# Mutating a nanobody against RecX

The target is the regulatory protein RecX from Stomatobaculum, possibly a single domain of it: MIITEILPLGAKKSKVLTDEDFAFSLYRGEVKKMELEVGRELTADFLQTELYPLLIRRSRERLLYLLKQRDYTEAELKRKFREGFYPEEIAELALDYGRKLHYVDDRRVAETYIRTRSGEKSARYLKTALLNRGLDKELIEELLEEEAPDETAQICRELKKRHYAADLEKKEEQRIFAALLRKGYSYSAIRDAICTFTCDNS

The starting binder is a nanobody (VHH): EVQLVESGGGLVQTGGSLRLSCTASGSISSFHLIGWYRQVPGTQYELVAGIVLGNRKRYEDSVKGRFTISRDNAKNTLYLQMNSLKPEDTGMYYCAGLNPRTGRFSWGQGTQVTVSS

Folding the sequences together gives this model.
Amino acid sequence: MIITEILPLGAKKSKVLTDEDFAFSLYRGEVKKMELEVGRELTADFLQTELYPLLIRRSRERLLYLLKQRDYTEAELKRKFREGFYPEEIAELALDYGRKLHYVDDRRVAETYIRTRSGEKSARYLKTALLNRGLDKELIEELLEEEAPDETAQICRELKKRHYAADLEKKEEQRIFAALLRKGYSYSAIRDAICTFTCDNS
Amino acid sequence: EVQLVESGGGLVQTGGSLRLSCTASGSISSFHLIGWYRQVPGTQYELVAGIVLGNRKRYEDSVKGRFTISRDNAKNTLYLQMNSLKPEDTGMYYCAGLNPRTGRFSWGQGTQVTVSS
């Protein structure tokens, strides 16, 4: 394994490319201290005793730094490691460390996301958002069955805000229906909520 | 504390075989960079074979095709199968790995391998 390129990675780090399918990043001071330069051979001994121990430590520090900023899914953390030029196997060790200490927990991230937004967001919105964050579809569906948003209450609040009434002009009623559909509510949920709203407010 | 204990060294003729074993007092699977190292008299330690992350195996060039590293997590043991031994393979062989709790390598006591002409 021979270093082929050393390129900037942001303001403080360098990415190091090799003639194999292996790349990593280090701070510029570390690159200099370890005498990493184009054409240098990375021996198995150097990798095992010098480079990998450092990368394991740096990846763990990166994981903890990221998790202090916000909740991340495992998929999001993998992307962050890839963008930062952490070798996949090094990143996997950091994620395993985080899973074992319960710092990385996709179920908890999904539960917190649903719980904090279920008063304002439809089930369809929540499912789409969590799928886009890389969470498992079956996990999302399980959690939404356990803590389903009260969509009738959500729609009723929106109807009140929009001054819905049973005697609205058909064009105006259709406009409100379309707005609720865009928020992710089903036709049947909207119709049922309208029935509840008009019965309770009459 | 996890301790590493080597065994299986000895005297063997050129072309012979030996199987080294390394047993951990705790879990061998807890080590991130477990491997075999040797010291030839008058030299520094060098990696012979290692298991890097996710069971990826690495070998020193001079032993490729002759030596095989393996890990048996159920028996809590790391192995080095040494075939087609040469006098140049003579040395003290150590089991070592990165202890994730201390952040330092843990080393065994070593086992002597001597290959006669």
């Amino acid at each position: 394994m021979i270093i082929t390129e050393i390129l900037p990675l942001g303001a403080k780090k360098s990415k190091v490319l090799t003639d194999e399918d292996f790349a990593f990043s280090l701070y510029r001071g570390e690159v200099k201290k370890m005498e990493l330069e184009v054409g240098r051979e990375l021996t198995a001994d150097f990798l095992q005793t010098e480079l990998y121990p450092l990368l394991i430590r740096r990846s763990r520090e990166r994981l903890l730094y990221l998790l202090k900023q916000r909740d991340y899914t495992e998929a999001e953390l993998k992307r962050k490691f890839r963008e930062g030029f952490y070798p996949e196997e090094i990143a996997e060790l950091a994620l395993d460390y985080g899973r074992k200490l319960h710092y990385v927990d996709d179920r908890r991230v999904a539960e917190t996301y649903i719980r904090t937004r279920s008063g304002e967001k439809s089930a369809r919105y929540l499912k789409t958002a969590l799928l886009n964050r890389g969470l498992d579809k079956e996990l999302i569906e399980e959690l939404l069955e356990e803590e389903a948003p009260d969509e009738t209450a959500q729609i009723c609040r929106e109807l009140k805000k929009r001054h819905y009434a049973a005697d609205l002009e058909k064009k105006e009623e259709q406009r409100i229906f379309a707005a609720l559909l865009r928020k992710g509510y089903s036709y049947s949920a909207i119709r049922d909520a309208i029935c509840t709203f008009t019965c309770d407010n009459s | 504390e996890v301790q590493l204990v080597e065994s299986g060294g000895g005297l063997v003729q050129t072309g012979g075989s030996l199987r080294l074993s390394c047993t951990a007092s705790g879990s061998i699977s807890s080590f991130h960079l477990i491997g075999w190292y040797r010291q030839v008299p008058g030299t520094q330690y060098e990696l012979v074979a290692g298991i890097v992350l996710g069971n990826r195996k690495r070998y020193e060039d001079s032993v490729k095709g002759r030596f095989t590293i393996s890990r048996d997590n159920a028996k809590n043991t790391l192995y080095l199968q040494m075939n087609s031994l040469k006098p140049e393979d003579t040395g003290m062989y150590y089991c070592a790995g990165l202890n994730p709790r201390t952040g330092r390598f843990s080393w065994g006591q070593g086992t002597q391998v001597t290959v006669s002409s």

The site is mostly helical. It includes the target's A44, L47, Q48, Y52, P53, I56 and R60, along with a stretch from E88 to K100 and loop residues such as F22. Numbering runs sequentially along each chain, without an antibody scheme.

Nothing here is measured: all structures and effects on binding are model predictions. Each step mutates the parent, the best design so far, beginning with one that the model cannot place confidently on RecX.

## Step 1

Problem: Does R58W in the binder's CDR2 improve complementarity with the target?

Solution: No, predicted binding worsens. A flexible cation becomes a broad aromatic ring, but neither version has a reliable pose, so contacts cannot explain the loss.

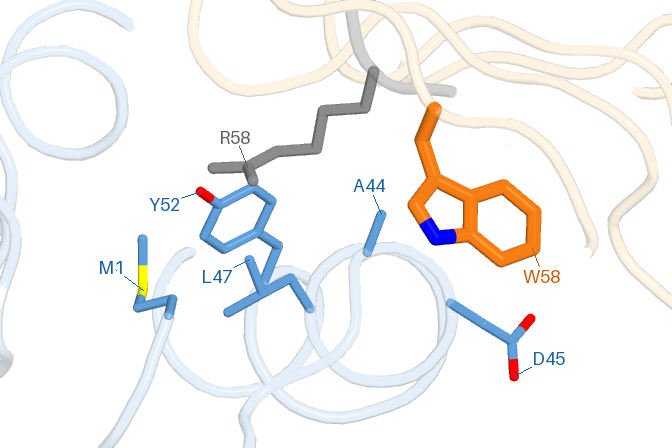
R58W near target A44, L47 and Y52, with the old side chain gray, the new one orange and target residues blue. Only one of the repeated predictions is pictured each time, with dashes for its possible hydrogen bonds; the text follows the consensus of the predictions, so the two can differ.

## Step 2

Problem: How does the variant with L33R in CDR1 bind compared with the parent?

Solution: It is predicted to bind more weakly. Charge replaces a hydrophobic side chain, and the pose stays uncertain.

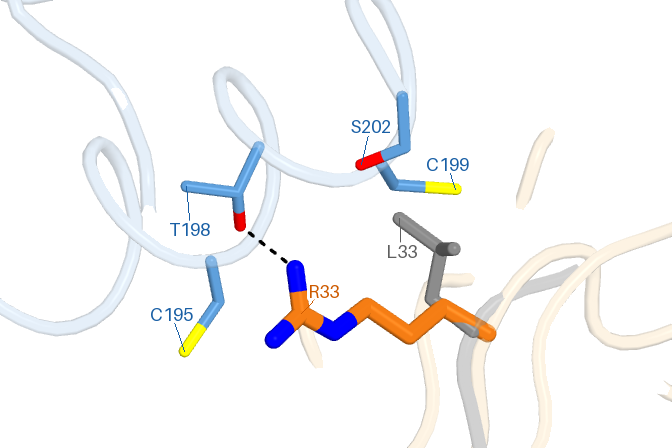
L33R near target C195, T198 and C199, with the old binder laid onto the new pose.

## Step 3

Problem: Can I order G50F, in CDR2, without worrying about losing binding?

Solution: No, predicted binding drops. Phenylalanine needs room that glycine does not, though no dependable pose confirms crowding.

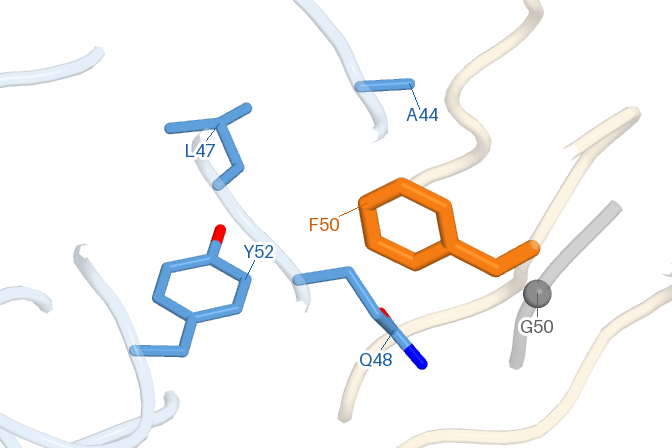
G50F near target A44, L47, Q48 and Y52.

## Step 4

Problem: Is H32F in CDR1 an upgrade?

Solution: No, a predicted downgrade. The side chain stays aromatic but loses its polar nitrogens, and the binder remains unplaced.

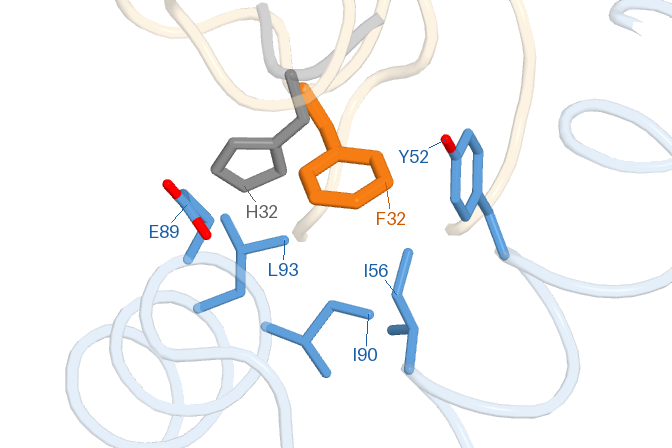
H32F near target Y52, I56 and L93, with the old binder laid onto the new pose.

## Step 5

Problem: Would you call H32I, Y59I and F105I together a gain or a loss?

Solution: A predicted loss. Isoleucine replaces a ring in each CDR. No trustworthy pose emerges, and the individual effects cannot be separated.

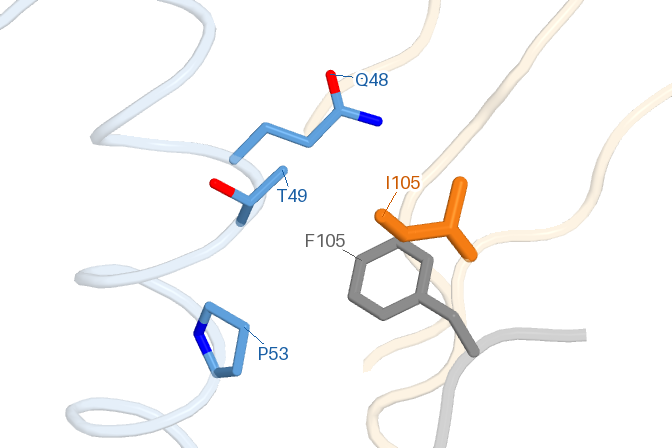
F105I near target Q48, T49 and P53.

## Step 6

Problem: Does L33S in CDR1 improve the fit to the target?

Solution: No, modelled binding worsens, again without a settled pose. Small serine and long arginine both lose here, suggesting that leucine's hydrophobic bulk matters.

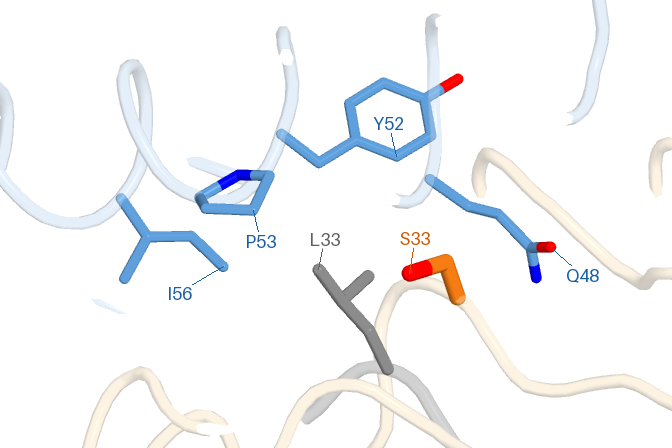
L33S near target Q48, Y52, P53 and I56.

## Step 7

Problem: How does the H32N variant compare with the parent?

Solution: It is predicted to bind more tightly and becomes the parent. The binder now has a credible pose, with its N32 resting against target L93. Since phenylalanine loses here, a compact amide may fit where a ring does not.

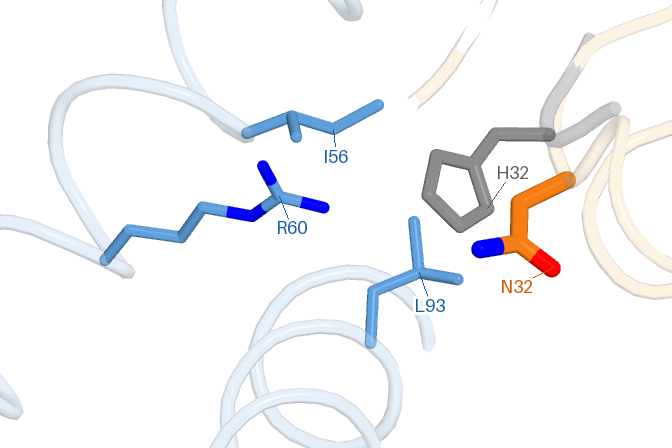
H32N near target I56, R60 and L93.

## Step 8

Problem: Can I safely order R58W on this new parent?

Solution: No, predicted binding drops sharply. Binder R58 lies against target L47 and hydrogen-bonds to target Y52. With tryptophan the pose becomes unreliable, so in this background the ring apparently fails to replace those contacts.

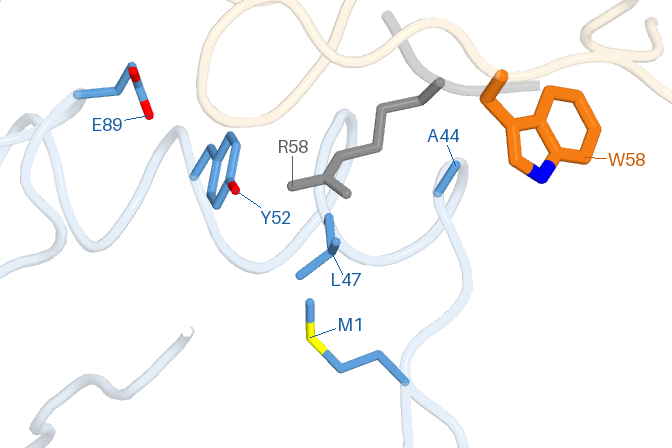
R58W near target A44, L47, Y52 and E89.

## Step 9

Problem: Is S29N in CDR1 plus G103D in CDR3 an upgrade?

Solution: Yes, a predicted upgrade, and both mutations carry forward. Neither original residue has a steady target contact. Now binder N29 grazes target K100, while binder D103 forms a salt bridge with target R60. That charge pair is the likelier contributor, but neither mutation is tested alone.

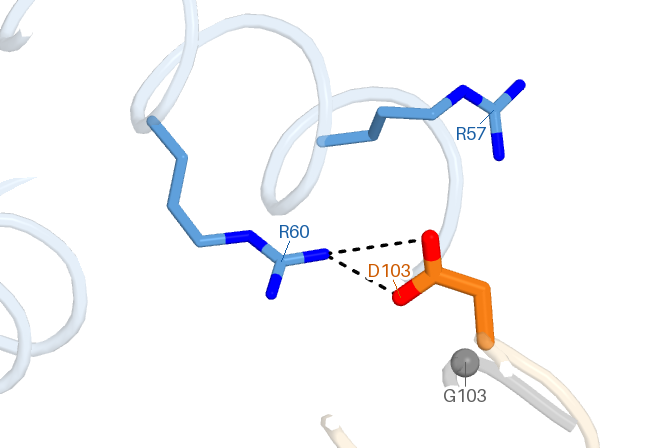
G103D near target R57 and R60.

## Step 10

Problem: In your view, is P100E with F105K, both in CDR3, a gain or a loss?

Solution: A large predicted loss. In the parent, binder P100 brushes target R60, and binder F105 skims target Q48, T49 and P53. The variant has no dependable pose. Losing proline's rigidity or putting charge beside that uncharged patch could be responsible.

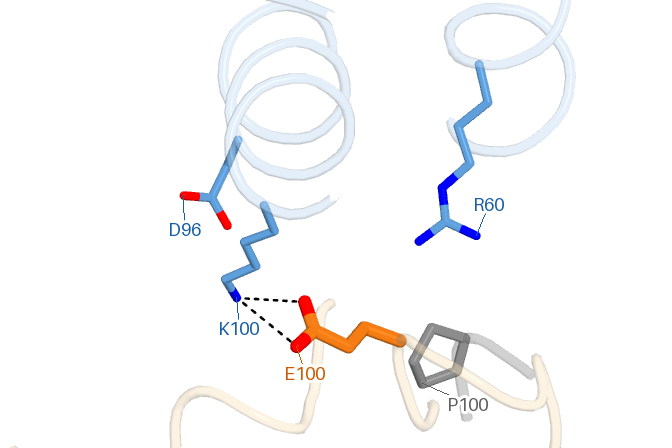
P100E near target R60, D96 and K100.

## Step 11

Problem: Do R56H in CDR2 and L98I and F105Y in CDR3 improve complementarity?

Solution: No, predicted binding worsens greatly, and the pose dissolves into uncertainty. In the parent, binder R56 lies along target E89 and salt-bridges to it, binder L98 sits against target P53, and binder F105 makes only light contact. Shorter, mostly neutral histidine would struggle to keep the bridge, though the other mutations may share the blame.

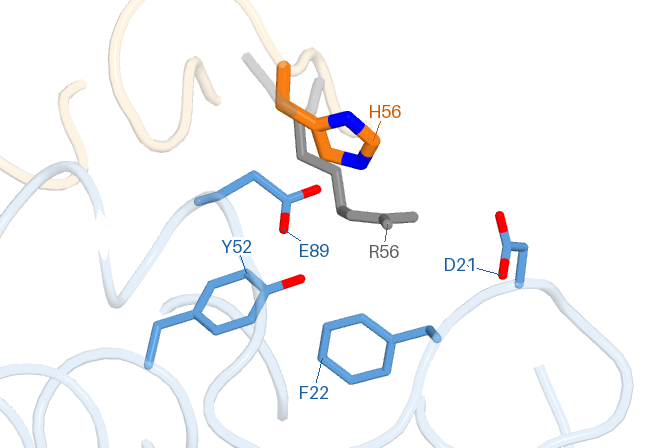
R56H near target D21, F22, Y52 and E89.

## Step 12

Problem: How does the variant combining R58W, P100A and F105W bind relative to the parent?

Solution: It is predicted to bind more tightly, and all three mutations are kept. In this parent, binder R58 touches target L47 and salt-bridges to target E20. W58 gives up the bridge but spreads across target A44, L47, Q48 and Y52, hydrogen-bonding to Q48.

In CDR3, A100 turns proline's glancing contact with target R60 into a backbone hydrogen bond, and W105 settles against target Q48, which phenylalanine only skimmed. Binder R56 also gains contact with target F22. Because R58W alone loses on earlier parents, its value probably depends on the surrounding mutations.

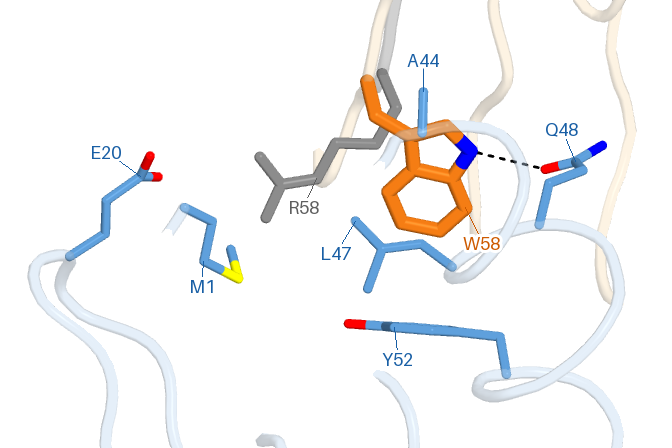
R58W near target E20, A44, L47, Q48 and Y52.

## Step 13

Problem: Can I order N32G in CDR1 and expect binding to hold?

Solution: No, predicted binding falls steeply. Binder N32 nestles against target I56 and L93, whereas G32 only brushes target Y103 in a different pose. This position seems to need a side chain, even though the rings tried earlier fare worse than asparagine.

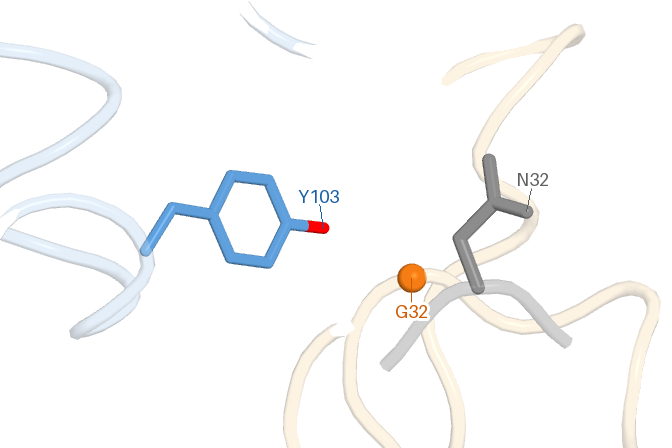
N32G near target Y103, with the old binder laid onto the new pose.

## Step 14

Problem: Is the CDR2 combination V52R, L53A and Y59L an upgrade?

Solution: No, a severe predicted downgrade with no reliable pose. In the parent, binder V52 meets target Y52 and E89, binder L53 meets target E92 and L93, and binder Y59 just reaches target A44. Crowding by arginine and lost packing with alanine are both plausible causes.

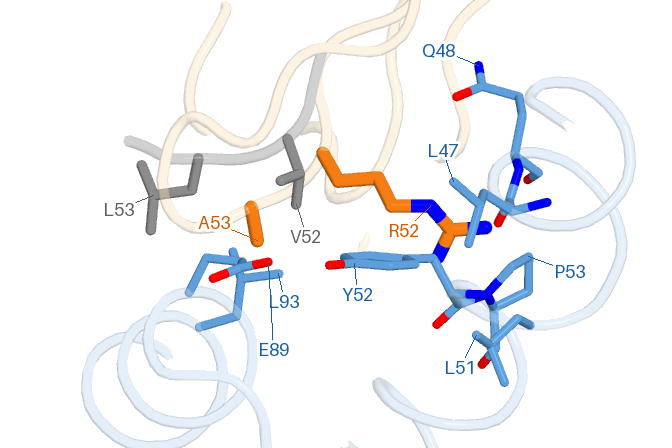
V52R and L53A near target Y52, E89 and L93, with the variant laid onto the earlier pose.

## Step 15

Problem: Would you judge N32P and G35D in CDR1, with Y59I in CDR2, a gain or a loss?

Solution: A heavy predicted loss, and the model can no longer place the binder. Proline constrains the backbone where binder N32 meets target I56 and L93. Aspartate adds charge where binder G35 grazes target Q48, and isoleucine replaces a ring lightly touching target A44. Any of these could contribute.

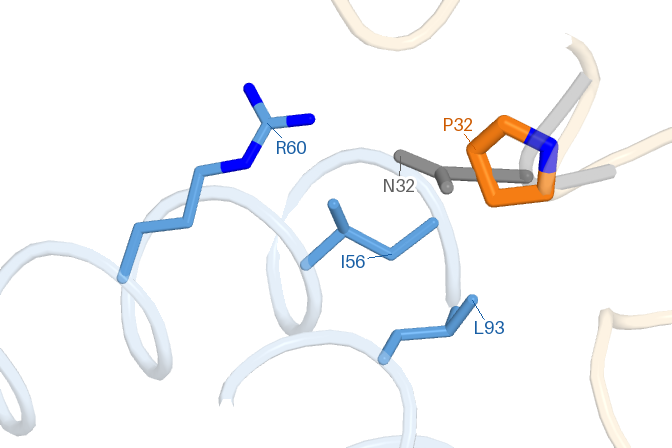
N32P near target I56, R60 and L93, with the variant laid onto the earlier pose.

## Step 16

Problem: Does N55R in CDR2 improve complementarity?

Solution: Yes, predicted binding improves, and the mutation is kept. Binder N55 has no stable target contact, while R55 forms a salt bridge with target E88. Binder L53 also gains packing against target E89. Arginine's reach and positive charge appear to suit this acidic stretch.

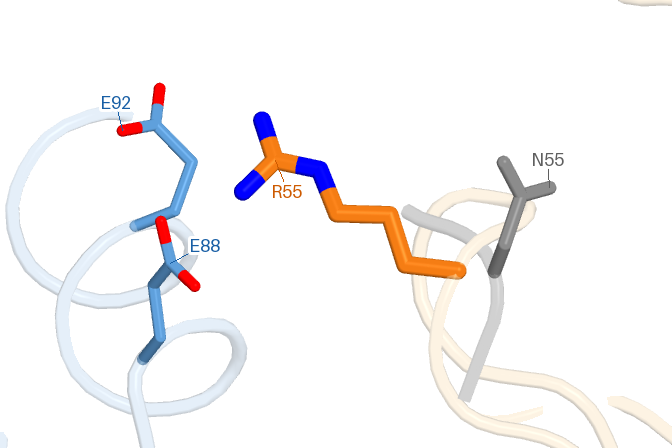
N55R near target E88 and E92.

## What this target wants

The best design carries S29N, H32N, N55R, R58W, P100A, G103D and F105W. It is predicted to bind far better than the start, with a moderately confident interface.

Its sequence is: EVQLVESGGGLVQTGGSLRLSCTASGSINSFNLIGWYRQVPGTQYELVAGIVLGRRKWYEDSVKGRFTISRDNAKNTLYLQMNSLKPEDTGMYYCAGLNARTDRWSWGQGTQVTVSS

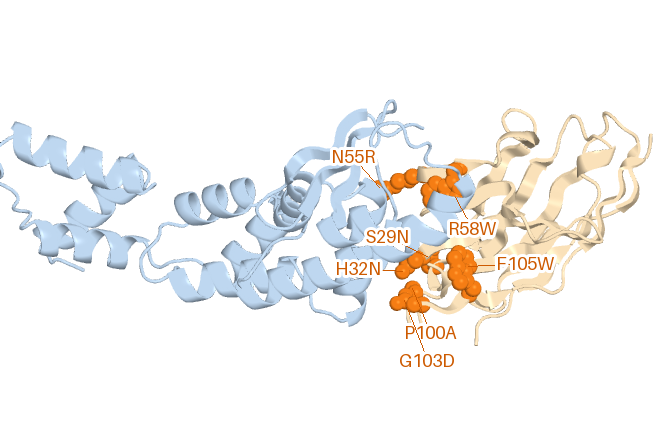
The final complex, with the target pale blue, the binder pale orange and side chains differing from the start as orange spheres.

The predictions favor hydrophobic cover for the target's A44 to P53 stretch, supplied by binder L33, framework L47, W58, L98 and W105. Tryptophan at binder position 58 is favored only in combination with other mutations. Beside target I56 and L93, the binder's compact N32 does best, while its aliphatic V52 and L53 also cover target L93.

Around this packing, the predictions favor complementary charge: binder R55 and R56 toward target E88 and E89, and binder D103 toward target R60. Binder D61 remains close to the like-charged target E41, a possible weakness that no step tests.

The predictions argue against glycine or rings at binder position 32, arginine or serine at 33, and phenylalanine at 50. Adding charge at binder positions 35, 52, 100 or 105, or shortening 53 or 56, also looks risky, although that evidence comes only from combined mutations.